Interviewer: The target is a DUF2508 family protein from a Clostridiaceae bacterium.

Target sequence: MTGQAIKQKPMFLGFLQRLGSSRAREAAKKAEHEEYMRELAENIRDAYMEWQNALANYETADCKEMIDYYAYRIKASEIRYEFLLRKAKEAKAQ

Starting minibinder: MSLYTEIIRLVSELYYIAPDDPEVLRKVKSISTNAFRSIMENGGDTSKLEDAIKELEEILREYKQ

Computed backbone of the complex, before any changes:
Amino acid sequence: MTGQAIKQKPMFLGFLQRLGSSRAREAAKKAEHEEYMRELAENIRDAYMEWQNALANYETADCKEMIDYYAYRIKASEIRYEFLLRKAKEAKAQ
Amino acid sequence: MSLYTEIIRLVSELYYIAPDDPEVLRKVKSISTNAFRSIMENGGDTSKLEDAIKELEEILREYKQ
């Protein structure tokens, strides 16, 4: 550490608290960004899986109403997927 | 009207007018499925949607004659 054993503990603790405060703010910002990126990645995977499900159900649909339903589900999930990909690109540029 | 909505309209019409023609409906489903898949696989390129519309319109014209 940096000094006398007793004063090192209080001075070391004060130094760590001051360094930890600045580092804690930087770590908190990084942790918030990382959590946002994780949530975004999960939502992207969910949107892609929704698209896959809609496409698979479209392929097996055998009546007009279900064909229409799943075709719009495919489009909706594609829109959401592309939107989330743009958000991820924006977040990476920060 | 978006190209996507036009494909849906054409597919729906063919399913309505040709409900007992499984060969036509299989072809219609294959054309539209491949077009929809191509958007996600090709980064949103819609050129395959235009091709699919032309194919579906031709099938519709032949069926209505």

Designer: Every structure and binding outcome here is a prediction, with no measurement behind it.

Interviewer: Assume Y16M/T33S were introduced into the binder. Tyr16, in its first helix, rests against target Lys64, and Thr33, in its second, against target Leu55 and Glu59. Is binding predicted to drop?

Designer: No, it's predicted to stay level. Met16 still meets target Lys64, while Ser33 keeps Glu59 and trades Leu55 for Tyr58. Neither original side chain seems essential. The starting design remains the template, meaning the best so far, on which each mutant is built.

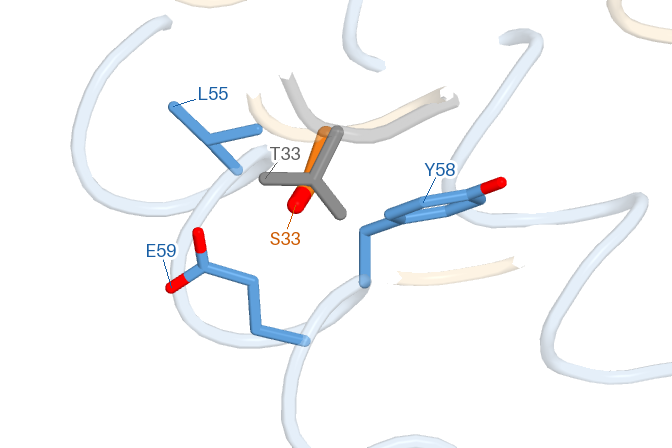
T33S beside target Leu55, Tyr58 and Glu59, with the old side chain gray, the new one orange and target residues blue. Only one of the repeated predictions is pictured each time, with dashes for its possible hydrogen bonds; the discussion ignores those that don't recur across predictions.

Interviewer: Val11, in the first helix, grazes target Tyr58 and Ile67. Arg37, in the second, lies against target Trp51 and Leu55 and forms a salt bridge with Glu59. Rate V11L/R37G as positive, negative or null for affinity.

Designer: Strongly negative, most likely, with no reliable placement on the target. Glycine gives up the salt bridge and tends to destabilize helices, though the larger Leu11 could also contribute.

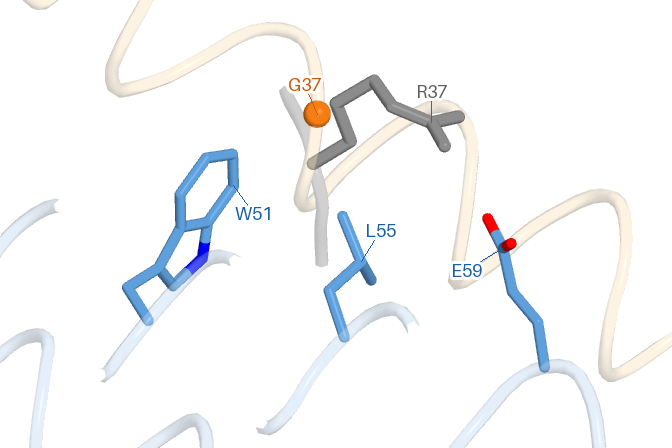
R37G with target Trp51, Leu55 and Glu59.

Interviewer: Binder Ser12 hydrogen-bonds to target Asp68, and Ser32 to target Tyr58. Lys29, in the second helix, bonds to the target backbone at Tyr58, Glu59 and Ala61. How would binding shift with S12I/K29Q/S32V?

Designer: It would likely weaken sharply, and the docking becomes uncertain. Both hydroxyls and the lysine's charge disappear together, so lost polar contacts are a plausible cause, but I can't single one out.

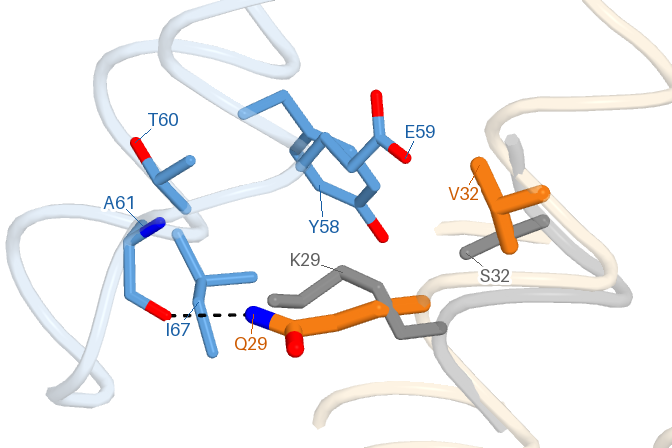
K29Q and S32V with target Tyr58, Glu59, Thr60, Ala61 and Ile67.

Interviewer: How does V11L/Y15F/I39V fare against the template? Val11 is at the fringe of contact, Tyr15 leans on target Ile67, and Ile39, in the second helix, on target Glu78.

Designer: It's predicted to fare worse, with no trustworthy arrangement to inspect. Leu11 appears in both weakened mutants that change position 11, hinting at crowding, but it never appears alone.

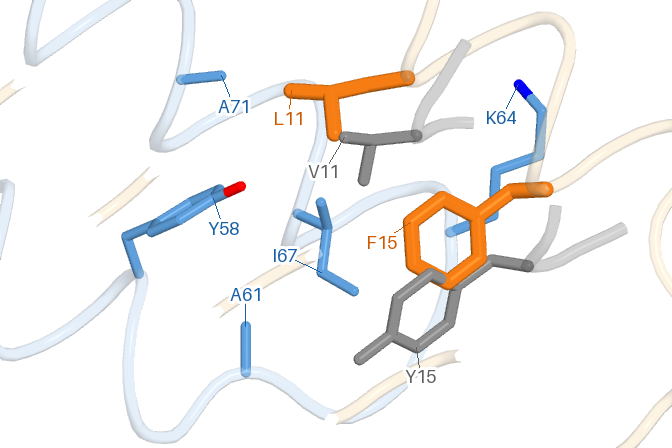
Y15F and V11L with target Tyr58, Ala61, Lys64, Ile67 and Ala71.

Interviewer: In the first helix, Ser2 has no steady partner, Tyr15 touches target Ile67, and Tyr16 target Lys64. Does S2D/Y15W/Y16E help or hurt?

Designer: It's predicted to help greatly, and becomes the template. Asp2 forms a salt bridge with target Lys75, the broad Trp15 ring covers Asp62, Cys63, Lys64 and Ile67, and Glu16 stays against Lys64. Binder Thr33 loses target Leu55. Acids near the target's lysines and wider ring contact could both help, so the credit is shared.

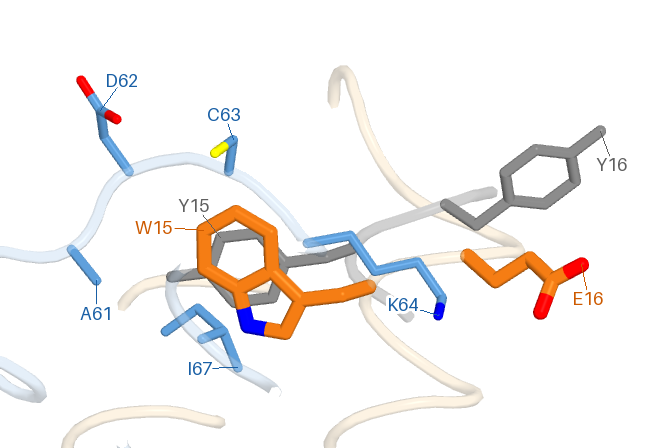
Y15W and Y16E with target Ala61, Asp62, Cys63, Lys64 and Ile67.

Interviewer: Assess whether W15L/S32F damages binding, given that Trp15 covers that patch and Ser32 bonds to target Tyr58.

Designer: It does; predicted binding suffers badly, and no dependable complex emerges. Leucine offers less surface than tryptophan, while phenylalanine puts a bulky ring where a small hydroxyl fitted. Either could be responsible.

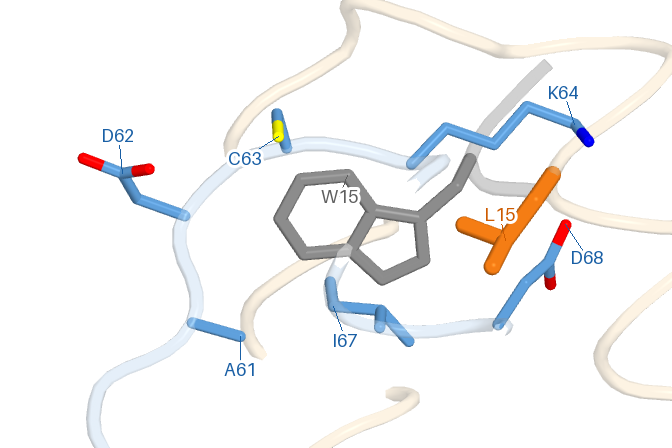
W15L with target Ala61, Asp62, Cys63, Lys64, Ile67 and Asp68.

Interviewer: Suppose we introduce D2S/K29H. Asp2 pairs with target Lys75, and Lys29 bonds to the target backbone at Glu59 and Ala61. Is binding predicted to drop?

Designer: Yes, steeply, and the binder's position is unresolved. The starting design docks with Ser2, so I suspect His29 more. Shorter and mostly uncharged, histidine is a poor substitute for lysine reaching toward backbone carbonyls.

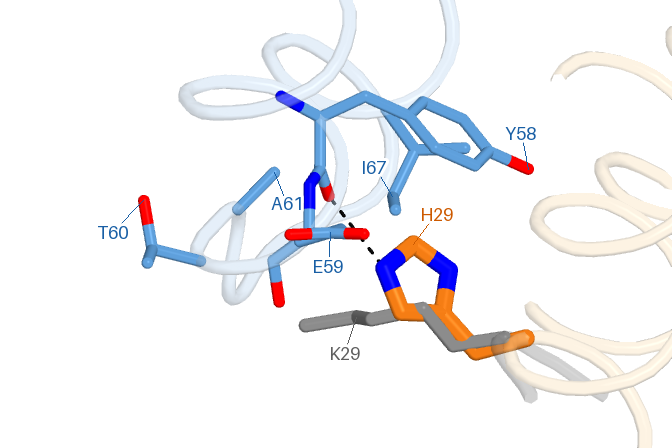
K29H with target Tyr58, Glu59, Thr60, Ala61 and Ile67.

Interviewer: How would you rate K29Y/S32E, which replaces that backbone-binding lysine and the serine on target Tyr58?

Designer: Very negative, most likely, without a convincing fit. Tyrosine lacks the lysine's charge and flexibility, and glutamate may be too large for the serine's space, though these effects can't be separated.

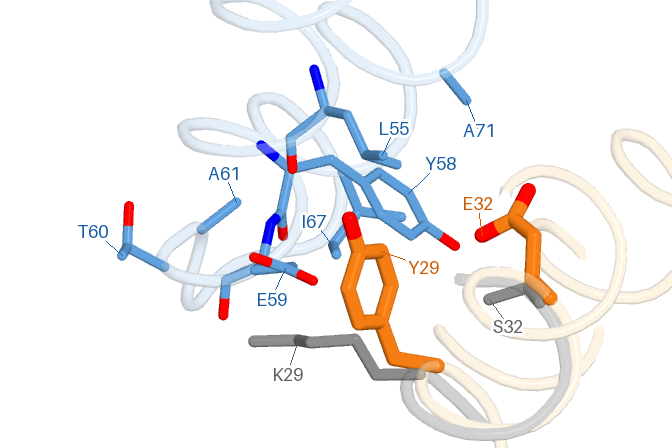
K29Y and S32E, overlaid on the earlier design's pose, with target Leu55, Tyr58, Glu59, Ala61 and Ile67.

Interviewer: Ile8, in the first helix, nestles against target Ala71 and Tyr72, and Ser32 still holds target Tyr58. How would binding shift with I8Y/S32L?

Designer: It would probably weaken a great deal, again with uncertain docking. Both side chains grow, which may hold the helices away from the target, and leucine cannot make the serine's hydrogen bond.

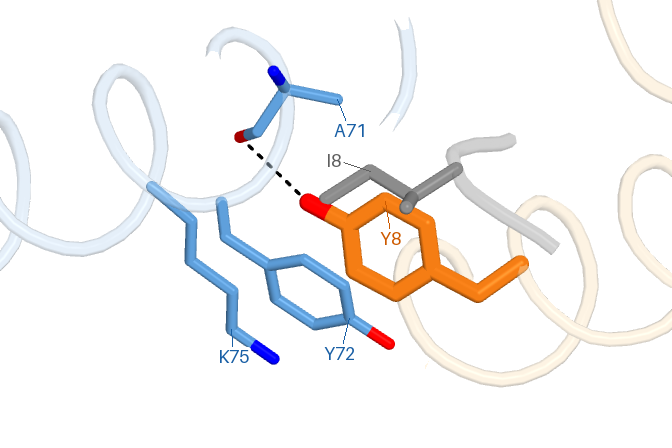
I8Y with target Ala71, Tyr72 and Lys75.

Interviewer: Tyr4, in the first helix, lies along target Ile74 and Lys75, and Trp15 spans target Asp62 to Lys64 plus Ile67. How does Y4L/W15Y compare with the template?

Designer: It's predicted to fare better and becomes the template. Leu4 keeps only target Lys75, and Tyr15 keeps Lys64 and Ile67. However, binder Thr5 gains a hydrogen bond to target Lys75, Ile8 also reaches that lysine, and Lys29 regains target Ile67. Perhaps the smaller side chains let the helix settle more snugly.

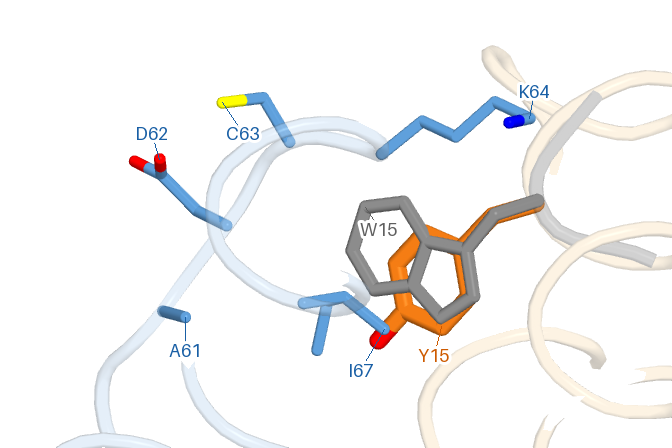
W15Y with target Ala61, Asp62, Cys63, Lys64 and Ile67.

Interviewer: Tyr15 now touches target Lys64 and Ile67, and Arg37 target Leu55 and Glu59. Met40, in the second helix, sits among target Tyr48, Trp51, Glu78 and Tyr81. Does Y15W/R37K/M40L help or hurt?

Designer: Neither, by the prediction, so the template stays. Lys37 preserves the salt bridge and Leu40 the methionine's partners, as suits similar chemistry. Trp15 recovers target Asp62 and Cys63, and binder Ile39 picks up target Trp51, without evident benefit.

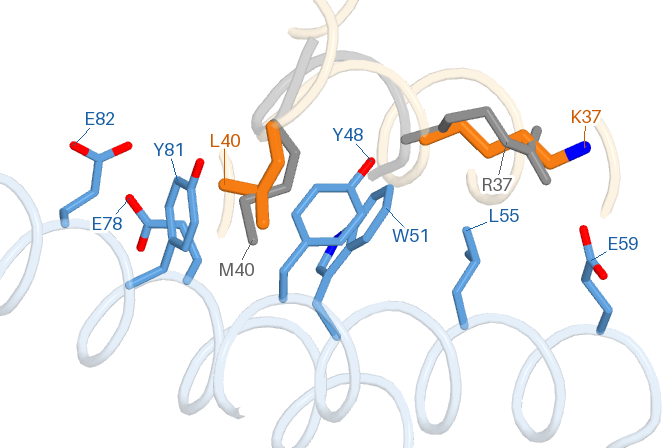
M40L and R37K with target Tyr48, Trp51, Leu55, Glu59, Glu78 and Tyr81.

Interviewer: Assess whether K29E/M40Q damages binding. Lys29 holds the target backbone near Glu59, and Met40 occupies that aromatic patch.

Designer: It does; modelled binding suffers severely, leaving no credible placement. Glu29 would bring negative charge toward target carbonyls and Glu59, while Gln40 puts a polar amide among aromatic rings. Both look unfavorable.

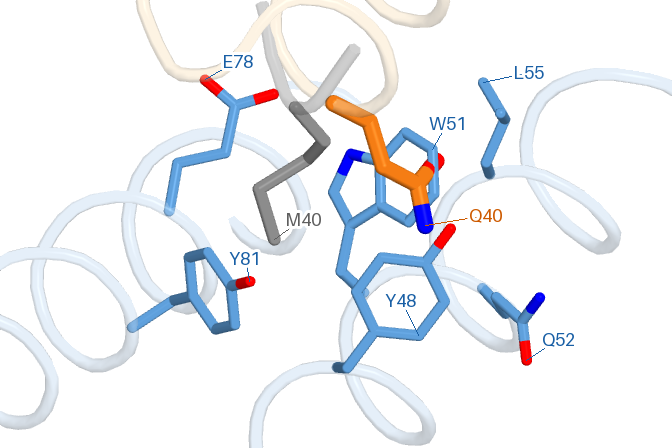
M40Q, overlaid on the earlier design's pose, with target Tyr48, Trp51, Gln52, Leu55, Glu78 and Tyr81.

Interviewer: Assume just R37K/M40L, replacing the arginine paired with target Glu59 and the methionine beside target Trp51. Is binding predicted to drop?

Designer: No, it's predicted to hold level, and the template stands. Both replacements keep their partners, although binder Thr5 and Ile8 lose target Lys75. Since this pair is level with or without Y15W, tryptophan seems to add little here.

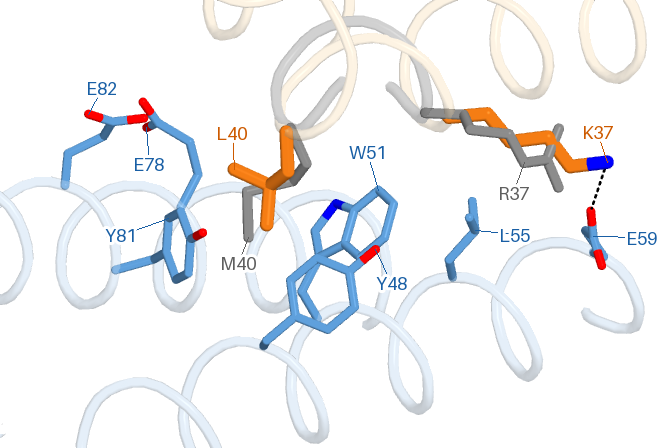
M40L and R37K with target Tyr48, Trp51, Leu55, Glu59, Glu78 and Tyr81.

Interviewer: Rate Y15W/I39L for affinity, where Tyr15 meets target Lys64 and Ile67, and Ile39 meets target Glu78.

Designer: Null, most likely, so it isn't kept. Trp15 spreads out as before, and Leu39 switches to target Trp51. Binder Phe36 trades target Ala71 for Leu55, Met40 gains target Gln52, and Lys29 loses its contact with target Tyr58 and Ile67. Gains and losses may cancel.

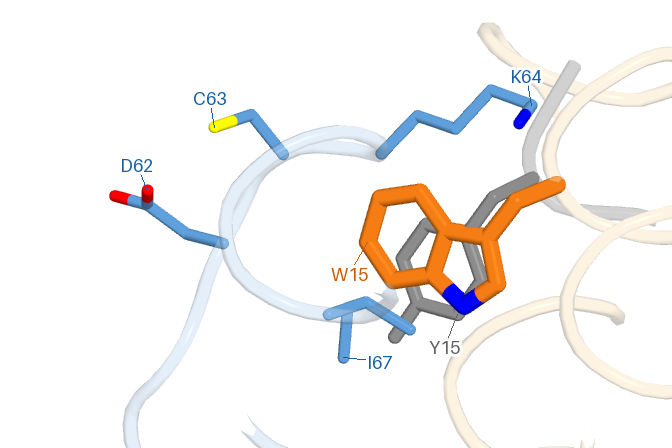
Y15W with target Asp62, Cys63, Lys64 and Ile67.

Interviewer: How would binding shift with M40L/Y63V? Met40 sits in the aromatic patch, and Tyr63, in the binder's third helix, has no lasting target contact.

Designer: It would probably not shift, leaving the template in place. Leu40 loses target Glu78 but keeps Tyr48, Trp51 and Tyr81, suggesting that hydrophobic contact with the rings is what matters. Val63 makes no steady contact either.

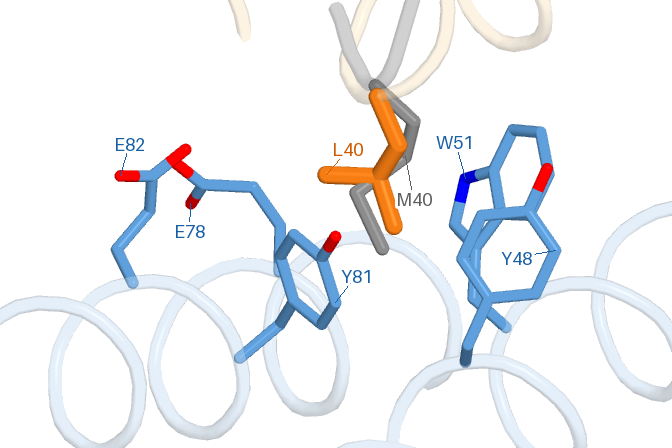
M40L with target Tyr48, Trp51, Glu78, Tyr81 and Glu82.

Interviewer: How does M1R/S32V fare? Met1, at the binder's loose end, has no steady partner, while Ser32 bonds to target Tyr58.

Designer: It's predicted to fare far worse, with no reliable docking. Since position 1 lies outside the interface, Val32 is the likelier cause. Even this modest enlargement adds a branch and removes the hydroxyl.

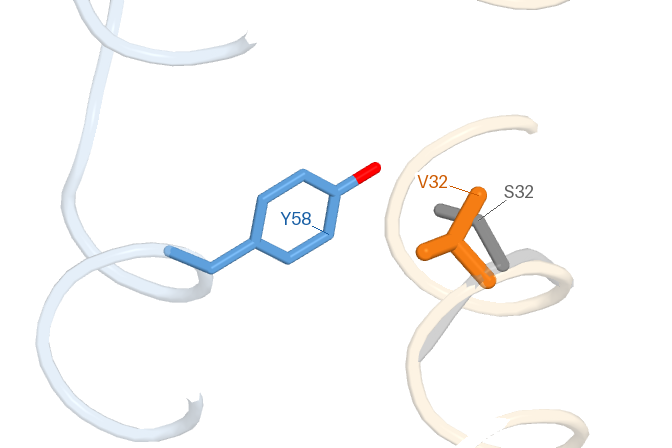
S32V, overlaid on the earlier design's pose, with target Tyr58.

Interviewer: Ile8 touches target Ala71, Tyr72 and Lys75, Thr33 target Glu59, and Arg37 target Leu55 and Glu59. Does I8Y/T33H/R37K help or hurt?

Designer: It's predicted to hurt badly, despite new hydrogen bonds from Tyr8 to target Asp68 and from His33 to the backbone of target Leu55. Lys37 loses the salt bridge and only brushes Leu55. Binder Leu4 loses target Lys75, Ser12 its bond to target Asp68, and Phe36 target Ala71. Lys37 is tolerated in other mutants, so the bulkier Tyr8 or His33 may be displacing its neighbors.

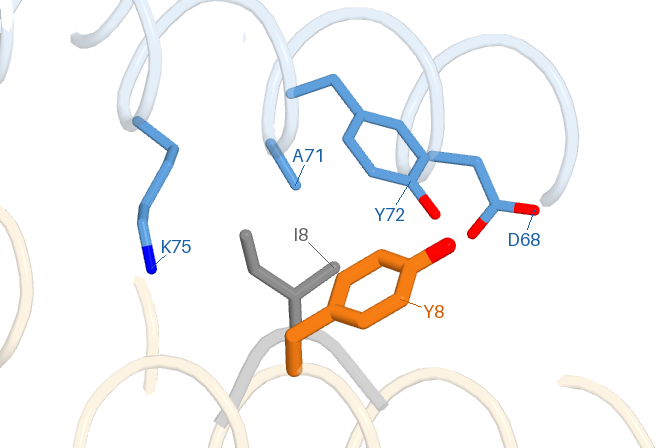
I8Y with target Asp68, Ala71, Tyr72 and Lys75.

Interviewer: Which design is best overall?

Designer: The template carrying S2D/Y4L/Y16E, with position 15 back at tyrosine. Its interface is confidently modelled and its predicted binding is far better than the start's, although the Asp2 salt bridge is no longer a steady contact.

Final sequence: MDLLTEIIRLVSELYEIAPDDPEVLRKVKSISTNAFRSIMENGGDTSKLEDAIKELEEILREYKQ

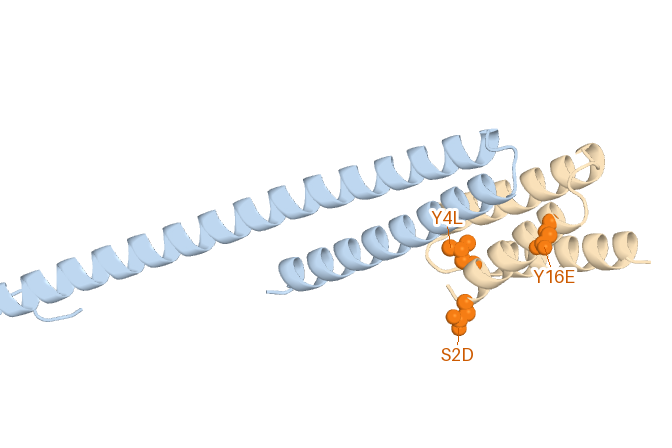
The whole final complex, with the target pale blue, the binder pale orange and side chains that differ from the start as orange spheres.

Interviewer: What does this target want from a binder?

Designer: On the binder's first helix, the predictions favor Leu4, Thr5 and Ile8 around target Lys75, Ser12 bonding to target Lys64 and Asp68, and tyrosine or tryptophan at 15 over target Ile67. The acids at 2 and 16 accompany the largest gain, though neither is tested alone.

On the second helix, they favor Lys29 reaching the target backbone, a small hydroxyl at 32 for target Tyr58, and threonine or serine at 33. Phe36, never changed, lies against target Tyr58, Ala71 and Ile74. Position 37 suits a positive charge for target Glu59, and position 40 methionine or leucine for the aromatic patch.

They argue most consistently against replacing Lys29 or Ser32. With less certainty, since changes come in groups, they also disfavor extra bulk at 8 or 11, glycine at 37 and a polar side chain at 40.